# Designing a minibinder against a Methanothermobacter DUF2226 domain-containing protein

Target sequence: MYMVVVFRGGPHRFHEFEEFVDDAGGLVIRKDVFSVNRGSYFLRNELRVLCVVPEAEEEKLKRTARRIKGEVERVSPGPETSEILMACLEVYDTLASTESWIEGEDLPFEGKVLERMVETELLESRKQGGSTQYRLKRD

Starting binder sequence: MDKMKVLSLFAKGLFEVEENGKTIDIEKLSYKEYKNSPLRKYFLKELKEKTKGEKLSEIEERELFRLFKFIAQTFKDVA

Backbone model:
């Protein structure tokens, strides 16, 4: 099971946090850089980093963040977003192993999610006798 | 090669593009456009540096790039 977290901190030692996420089997999804300027002092950069990490790694992740003077907050994007990620990773393994078209009803996604997968070119679809079939896009 | 590792290399490539002052709308970038983009240049650099010259087939690269796009789209409105 994965959790979604936001890291906030300076950029100086961020590479240590990033390496931990990678080693833990997680993924850094987005990194936002903000500049803070007050009067005549140096412009200071702050990071806001969205990532997914296995729940089992939560305490180590928090310790790593604190060691580099950052902080981690667990966020709740909604249970659907986490479930979509997990299902997508599992479905990818299945679809990558076959050349067959698979009925949409046999996939663990709502039609709107399948439509987004087609829009991002991950899947292609065809209609077959009133139902829609899917596979990984071949081109 | 582990798909999470490949996805992380795509993310690192995108961050390097942004660090060099460019902007890519990952959600709208086709695989054909990606192949000729600075994103692929940085992705291949990260792949070479983070693996011992492991190769990724064109089919795997294409599929995992598209998986990365879908994940990025799914999380665009989070936090």
């Amino acid at each position: 099971m994965y959790m979604v977290v936001v890291f906030r901190g300076g950029p100086h030692r961020f590479h240590e946090f990033e390496e931990f996420v990678d080693d833990a089997g997680g993924l850094v999804i987005r990194k936002d850089v903000f500049s803070v300027n007050r009067g005549s002092y140096f412009l200071r950069n702050e990071l806001r980093v969205l990532c997914v990490v296995p729940e089992a790694e939560e305490e180590k992740l928090k310790r790593t963040a604190r060691r580099i003077k950052g902080e981690v907050e667990r966020v709740s994007p909604g249970p659907e977003t986490s479930e979509i990620l997990m299902a997508c990773l599992e479905v990818y393994d299945t679809l990558a192993s076959t050349e067959s078209w698979i009925e949409g009803e046999d996939l663990p996604f709502e039609g709107k999610v399948l439509e987004r997968m087609v829009e991002t070119e991950l899947l292609e679809s065809r209609k077959q006798g009133g139902s829609t079939q899917y596979r990984l896009k071949r081109d | 090669m582990d798909k999470m590792k490949v996805l992380s290399l795509f993310a690192k490539g995108l961050f390097e593009v942004e660090e060099n002052g460019k902007t890519i709308d990952i959600e709208k970038l086709s695989y054909k456009e990606y192949k000729n983009s600075p994103l692929r240049k940085y992705f291949l650099k990260e792949l070479k540096e983070k693996t011992k010259g492991e190769k990724l087939s064109e089919i795997e690269e294409r599929e995992l790039f598209r998986l990365f796009k879908f994940i990025a789209q799914t999380f665009k409105d989070v936090a």

All structures and effects on binding described here came from computational prediction rather than laboratory experiments.

## Step 1: Met4Tyr + Phe75His

Owing to Met4Tyr + Phe75His, the predicted complex weakened sharply, with no reliable pose. The binder's Met4, in helix 1, had rested against the target's Tyr2, Gly26 and Leu89. Its Phe75, in helix 4, had filled a greasy pocket lined by Val4, Ile29, Leu50, Val52, Thr81 and Leu85. Polar histidine probably suited that pocket poorly, though the bulky tyrosine may also have mattered. The starting design remained the baseline.

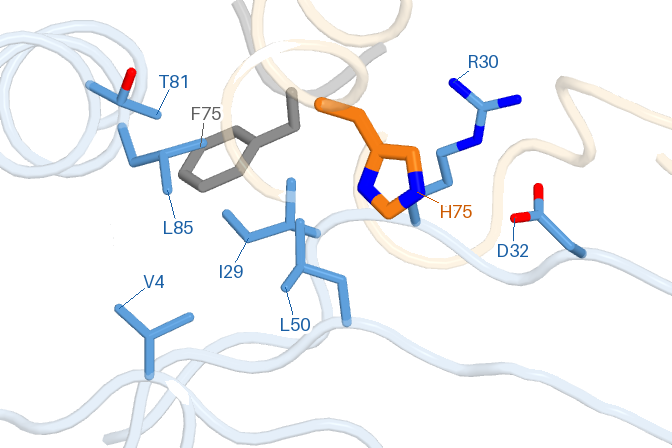
Phe75His (old side chain gray, new orange) among the target's Val4, Ile29, Leu50 and Leu85 (blue). In every panel, a dashed line is a polar contact in that particular model; the text follows the consensus of the predictions, so the two can differ.

## Step 2: Leu67Ile + Phe70Tyr

With Leu67Ile + Phe70Tyr, the binder ended up binding worse in the model. In helix 4, Ile67 kept leucine's contacts with the target's Tyr92 and Leu122. Tyr70 gained a hydrogen bond to the target's Thr120 but lost phenylalanine's packing against Arg116 and Met117, possibly a poor trade. Neither mutation was kept.

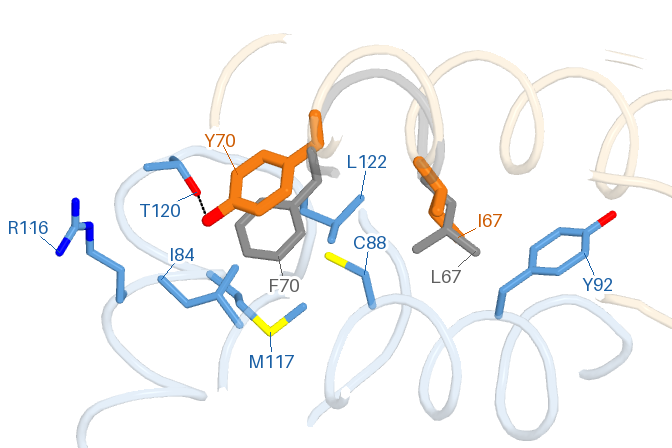
Leu67Ile + Phe70Tyr beside the target's Cys88, Tyr92, Thr120 and Leu122.

## Step 3: Lys12Arg + Thr74Leu

Predicted binding after Lys12Arg + Thr74Leu improved. In helix 1, Arg12 preserved lysine's salt bridges to the target's Glu18 and Asp22 and added packing against Glu18. In helix 4, Thr74 had only grazed the target's Thr81 and Ile84, whereas the larger, nonpolar leucine settled against both and reached Leu85. Either change could explain the gain, and the pair became the new baseline.

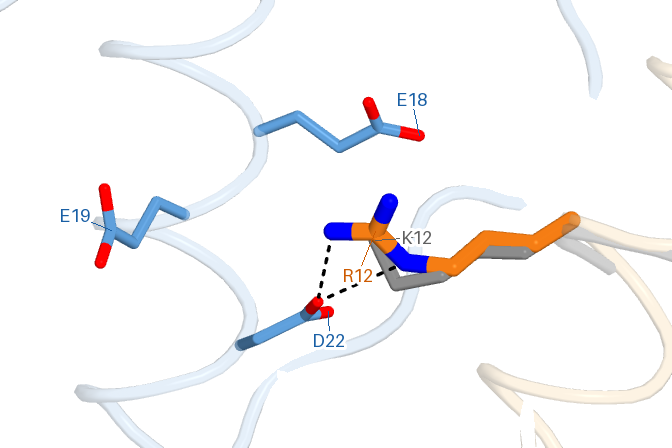
Lys12Arg facing the target's Glu18, Glu19 and Asp22.

## Step 4: Arg12Gln + Phe75Ile

Taken together, Arg12Gln + Phe75Ile appeared to disfavor binding in the prediction. Neutral glutamine gave up the salt bridges to the target's Glu18 and Asp22. The shorter Ile75 reached only the target's Ile29 and Leu50, suggesting an underfilled pocket, and the backbone hydrogen bond to Arg30 disappeared. The baseline stood.

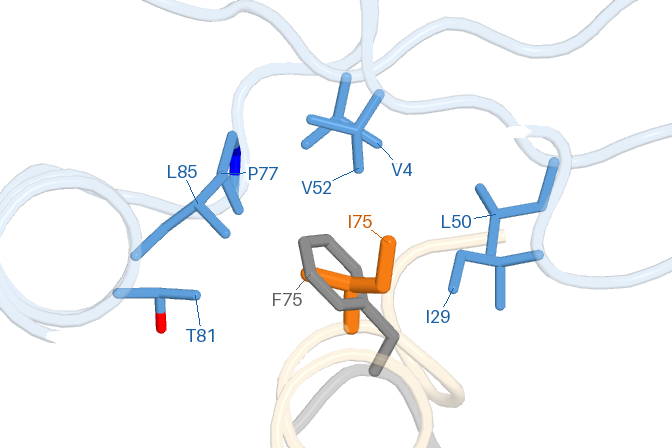
Phe75Ile near the target's Val4, Ile29, Leu50 and Leu85.

## Step 5: Glu63Leu + Leu64Lys

Glu63Leu + Leu64Lys left the modelled complex much weaker. In helix 4, Leu63 packed against the target's Tyr92, Leu136 and Arg138, but could not reproduce glutamate's salt bridge to Arg138. Lys64 largely lost leucine's contact with Tyr92. Removing a charge pair while placing a charge beside an aromatic ring may have been costly, and both mutations were dropped.

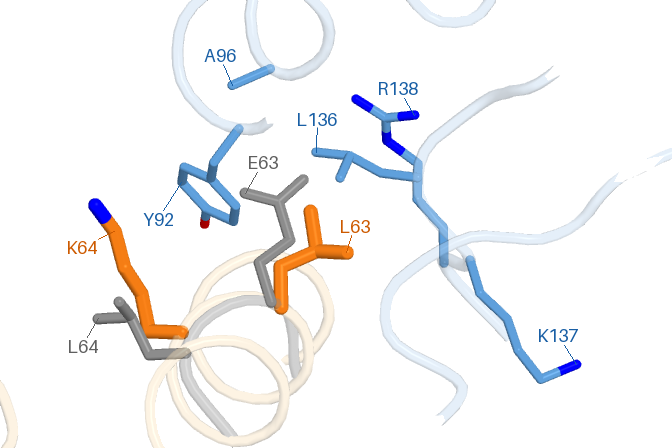
Glu63Leu + Leu64Lys alongside the target's Tyr92, Leu136 and Arg138.

## Step 6: Leu74Phe + Ala79Gly

As for Leu74Phe + Ala79Gly, the binder was predicted to bind far worse. Phe74 retained the target's Ile84 but lost Thr81 and Leu85, suggesting that a flat ring fitted less well than leucine. At the binder's tail, both alanine and glycine merely brushed the target's Arg48, although glycine could have added flexibility. The baseline was unchanged.

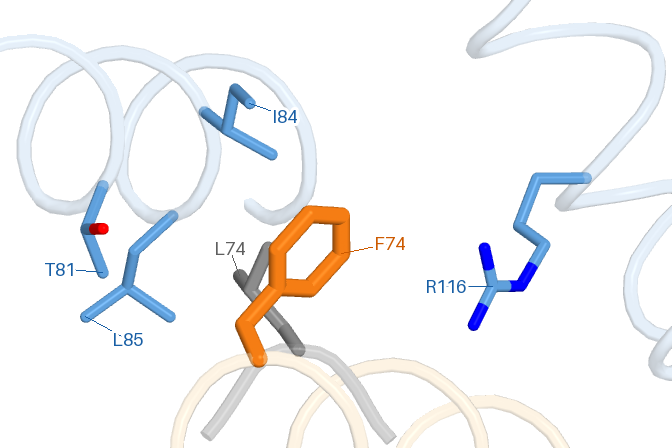
Leu74Phe next to the target's Thr81, Ile84 and Leu85.

## Step 7: Glu19Lys + Leu64Phe

Computed binding after Glu19Lys + Leu64Phe stayed about the same. Reversing the charge at binder position 19, in helix 1, broke its salt bridge to the target's Lys31, while Phe64 lay against Tyr92 as leucine had. That bridge may have been dispensable, or its loss offset elsewhere. The pair was not adopted.

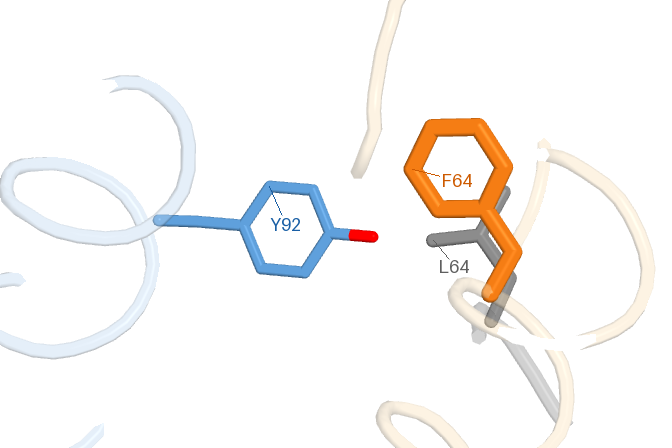
Leu64Phe beside the target's Tyr92.

## Step 8: Lys3Gln + Ala11Ile

Together, Lys3Gln + Ala11Ile strongly disfavored predicted binding. In helix 1, Lys3 had formed a salt bridge with the target's Asp93, hydrogen-bonded to the Leu89 backbone and packed against Leu89 and Tyr92. Glutamine scarcely reached any of them. Ile11 gained contact with the target's Leu27, but its bulk may have disturbed the helix's seating. Neither was kept.

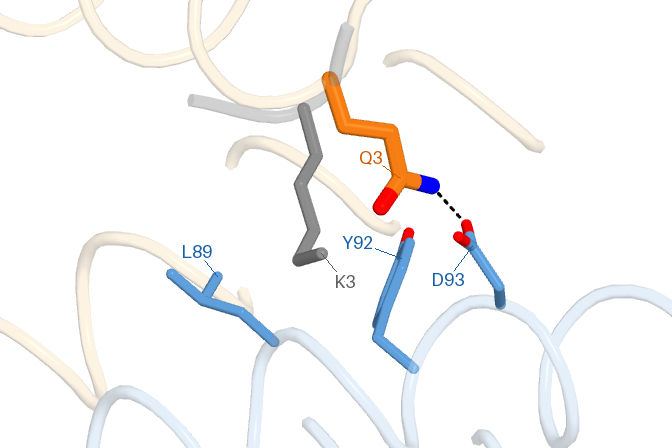
Lys3Gln near the target's Leu89, Tyr92 and Asp93.

## Step 9: Phe70Tyr + Phe75Tyr

Owing to Phe70Tyr + Phe75Tyr, the computed complex weakened greatly. Tyr70 kept phenylalanine's partners this time and added the target's Thr120, while Tyr75 lost the target's Leu50, Pro77 and Leu85. Burying a hydroxyl without a hydrogen-bond partner is expensive, which could have hurt at either site. The baseline kept both phenylalanines.

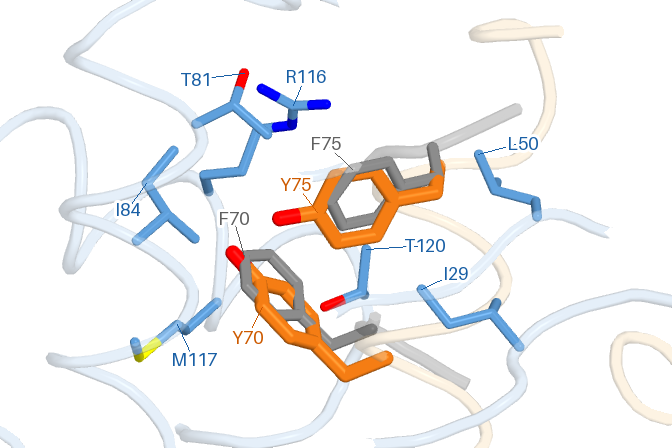
Phe70Tyr + Phe75Tyr with the target's Ile29, Leu50, Ile84 and Met117.

## Step 10: Ala11Ile + Glu63Ala

With Ala11Ile + Glu63Ala, predicted binding ended up worse. Ile11 reached the target's Leu27 and Ile29, where alanine had only skimmed Val28. Ala63 touched the target's Tyr92 and Leu136 but gave up the Arg138 salt bridge. The lost charge, crowding by isoleucine or both might have been responsible, and the pair was discarded.

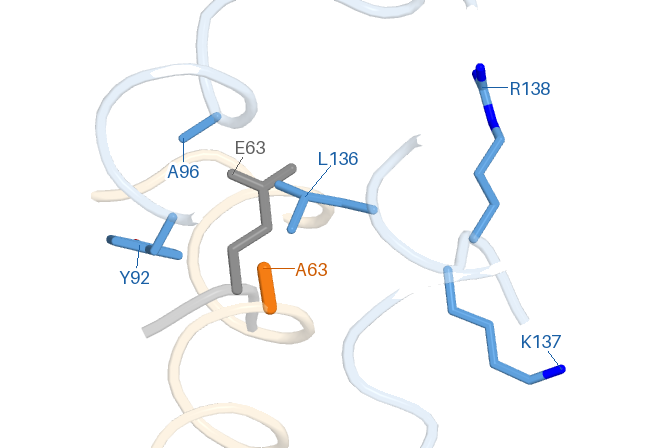
Glu63Ala near the target's Tyr92, Leu136 and Arg138.

## Step 11: Lys3His + Phe70Ile

After Lys3His + Phe70Ile, modelled binding was essentially unchanged. His3 still engaged the target's Tyr92 and Leu89 backbone, and it replaced the Asp93 salt bridge with a hydrogen bond. Ile70 traded the target's Ile84, Arg116 and Met117 for Thr120 while retaining Cys88 and Leu122. Each seemed to preserve enough of the original chemistry, but the baseline stayed.

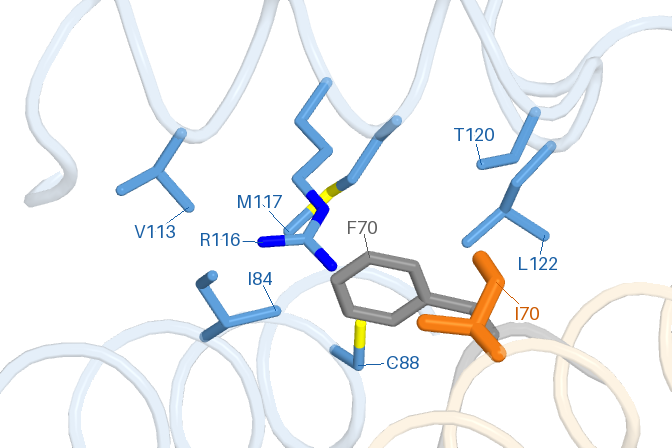
Phe70Ile among the target's Cys88, Met117, Thr120 and Leu122.

## Step 12: Ser8Gln + Phe70Pro

As a pair, Ser8Gln + Phe70Pro heavily disfavored predicted binding, and no convincing pose emerged. Ser8, in helix 1, had made only glancing contact with the target's Asp22 and Leu27. Proline lacks the backbone hydrogen a helix needs, so it may have distorted helix 4 besides removing a well-packed ring. Both mutations were rejected.

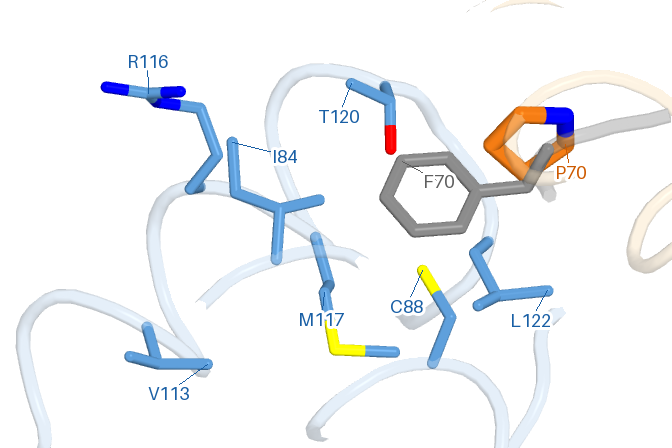
Phe70Pro with the target's Ile84, Cys88, Met117 and Leu122.

## Step 13: Phe15Tyr + Phe75Met

With Phe15Tyr + Phe75Met, the predicted complex held about as well as before. In helix 1, Tyr15 kept most of phenylalanine's packing along the target's strand from Val28 to Lys31 and added hydrogen bonds to the Ile29 and Arg30 backbone. Met75 retained phenylalanine's pocket contacts except Thr81, probably because it is long, flexible and nonpolar. The pair was not carried forward.

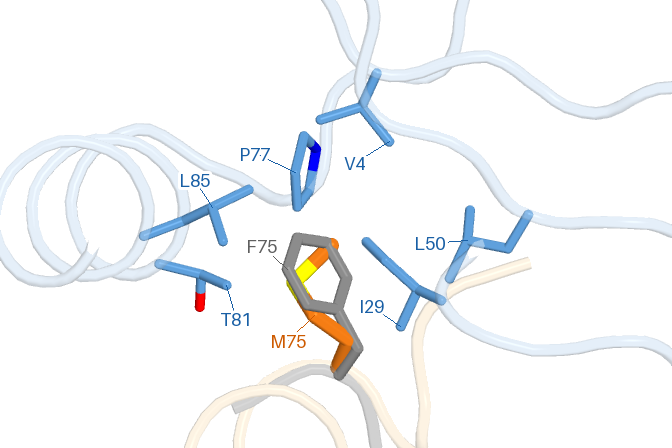
Phe75Met among the target's Val4, Ile29, Leu50 and Leu85.

## Step 14: Arg66Met + Ala79Asn

As for Arg66Met + Ala79Asn, the binder ended up binding better in the model. In helix 4, Arg66 had touched the target's Glu121, Leu122 and Lys137 and hydrogen-bonded to the Asp139 backbone. Methionine kept only Leu122, and Asn79, like alanine, stayed at the fringe of the interface. These contacts did not explain the gain, though removing a positive charge near the target's Lys137 may have helped. Both mutations joined the baseline.

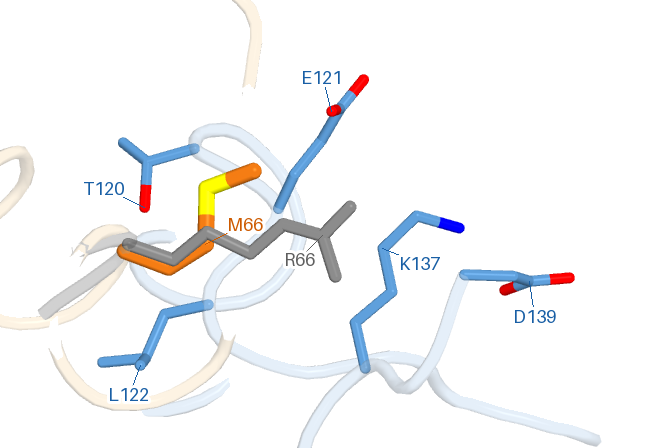
Arg66Met beside the target's Glu121, Leu122, Lys137 and Asp139.

## Step 15: Leu7Lys + Phe75Tyr

Predicted binding after Leu7Lys + Phe75Tyr fell steeply, leaving no trustworthy pose. Leu7, in helix 1, had rested on the target's Leu27, an unlikely partner for charged lysine. Tyrosine again brought a hydroxyl to the position serving the greasy pocket. Either could have been at fault, and the baseline held.

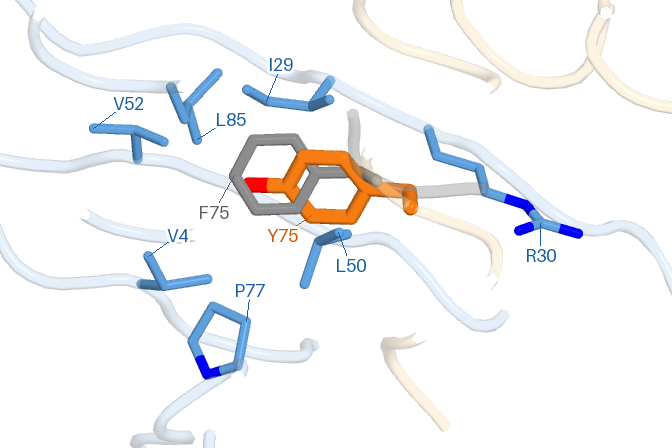
Phe75Tyr with the target's Val4, Ile29, Leu50 and Val52.

## Step 16: Met4Pro + Ser8Gly

In combination, Met4Pro + Ser8Gly appeared highly unfavorable for modelled binding. Pro4 lost methionine's contacts with the target's Tyr2, Gly26 and Leu89, Gly8 only brushed Asp22, and the binder's Lys3 lost its Asp93 salt bridge. Proline and glycine both tend to destabilize helices, so the start of helix 1 may have loosened. Neither was retained.

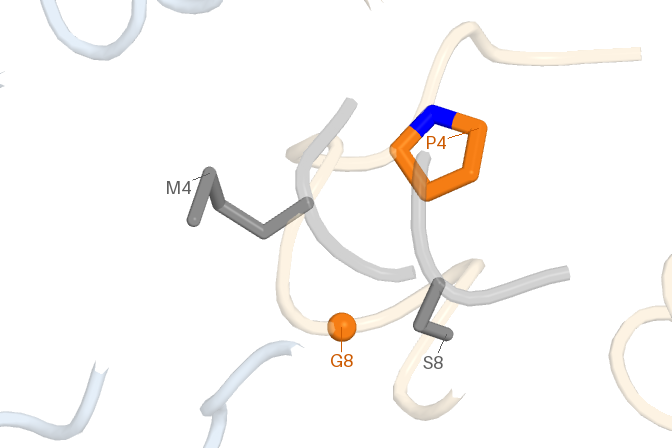
Met4Pro + Ser8Gly, with the old binder overlaid on the new pose and no target residue near enough to draw.

## Step 17: Glu63Asp + Leu64Trp

Owing to Glu63Asp + Leu64Trp, the predicted complex weakened severely and had no dependable pose. The binder's Glu63 had packed against the target's Leu136, and its Leu64 against Tyr92. Aspartate is shorter and less helix-friendly than glutamate, while tryptophan may have been too large even where phenylalanine had fitted. The baseline was kept.

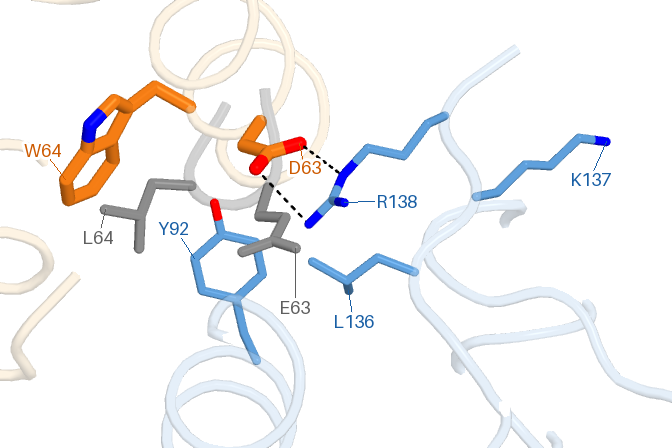
Glu63Asp + Leu64Trp with the target's Tyr92, Leu136 and Arg138.

## The final design

The best design came from step 14 and carried Lys12Arg + Arg66Met + Thr74Leu + Ala79Asn. It had a confidently modelled interface and was predicted to bind far better than the start.

Final sequence: MDKMKVLSLFARGLFEVEENGKTIDIEKLSYKEYKNSPLRKYFLKELKEKTKGEKLSEIEERELFMLFKFIAQLFKDVN

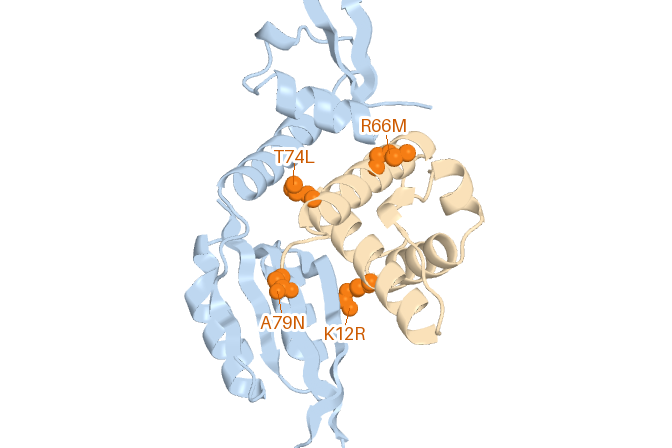
The final complex, with the target pale blue, the binder pale orange and the mutated side chains as orange spheres.

## What this target wants

Because mutations came in pairs, preferences at single positions remain inferences. The predictions favored a nonpolar face on the binder's helix 4. Phe75 filled the target's pocket around Ile29, Leu50 and Leu85, with leucine beside it at binder position 74. Phe70 and Leu67 covered the target's Cys88 and Leu122, and Leu64 met Tyr92. Methionine at 75, isoleucine at 70 and phenylalanine at 64 seemed tolerable, and the best design paired Met66 with Asn79.

On helix 1, the predictions favored Lys3 facing the target's Asp93 and Arg12 facing its Glu18 and Asp22. They also favored nonpolar side chains at binder positions 4 and 7, with an aromatic ring at 15 lying along the target's strand.

Predicted binding fell in every design with histidine, tyrosine or isoleucine at binder position 75, tyrosine at 70, isoleucine at 11 or a replacement for Glu63. The models also argued against proline in the binding helices and lysine in place of the interface leucines.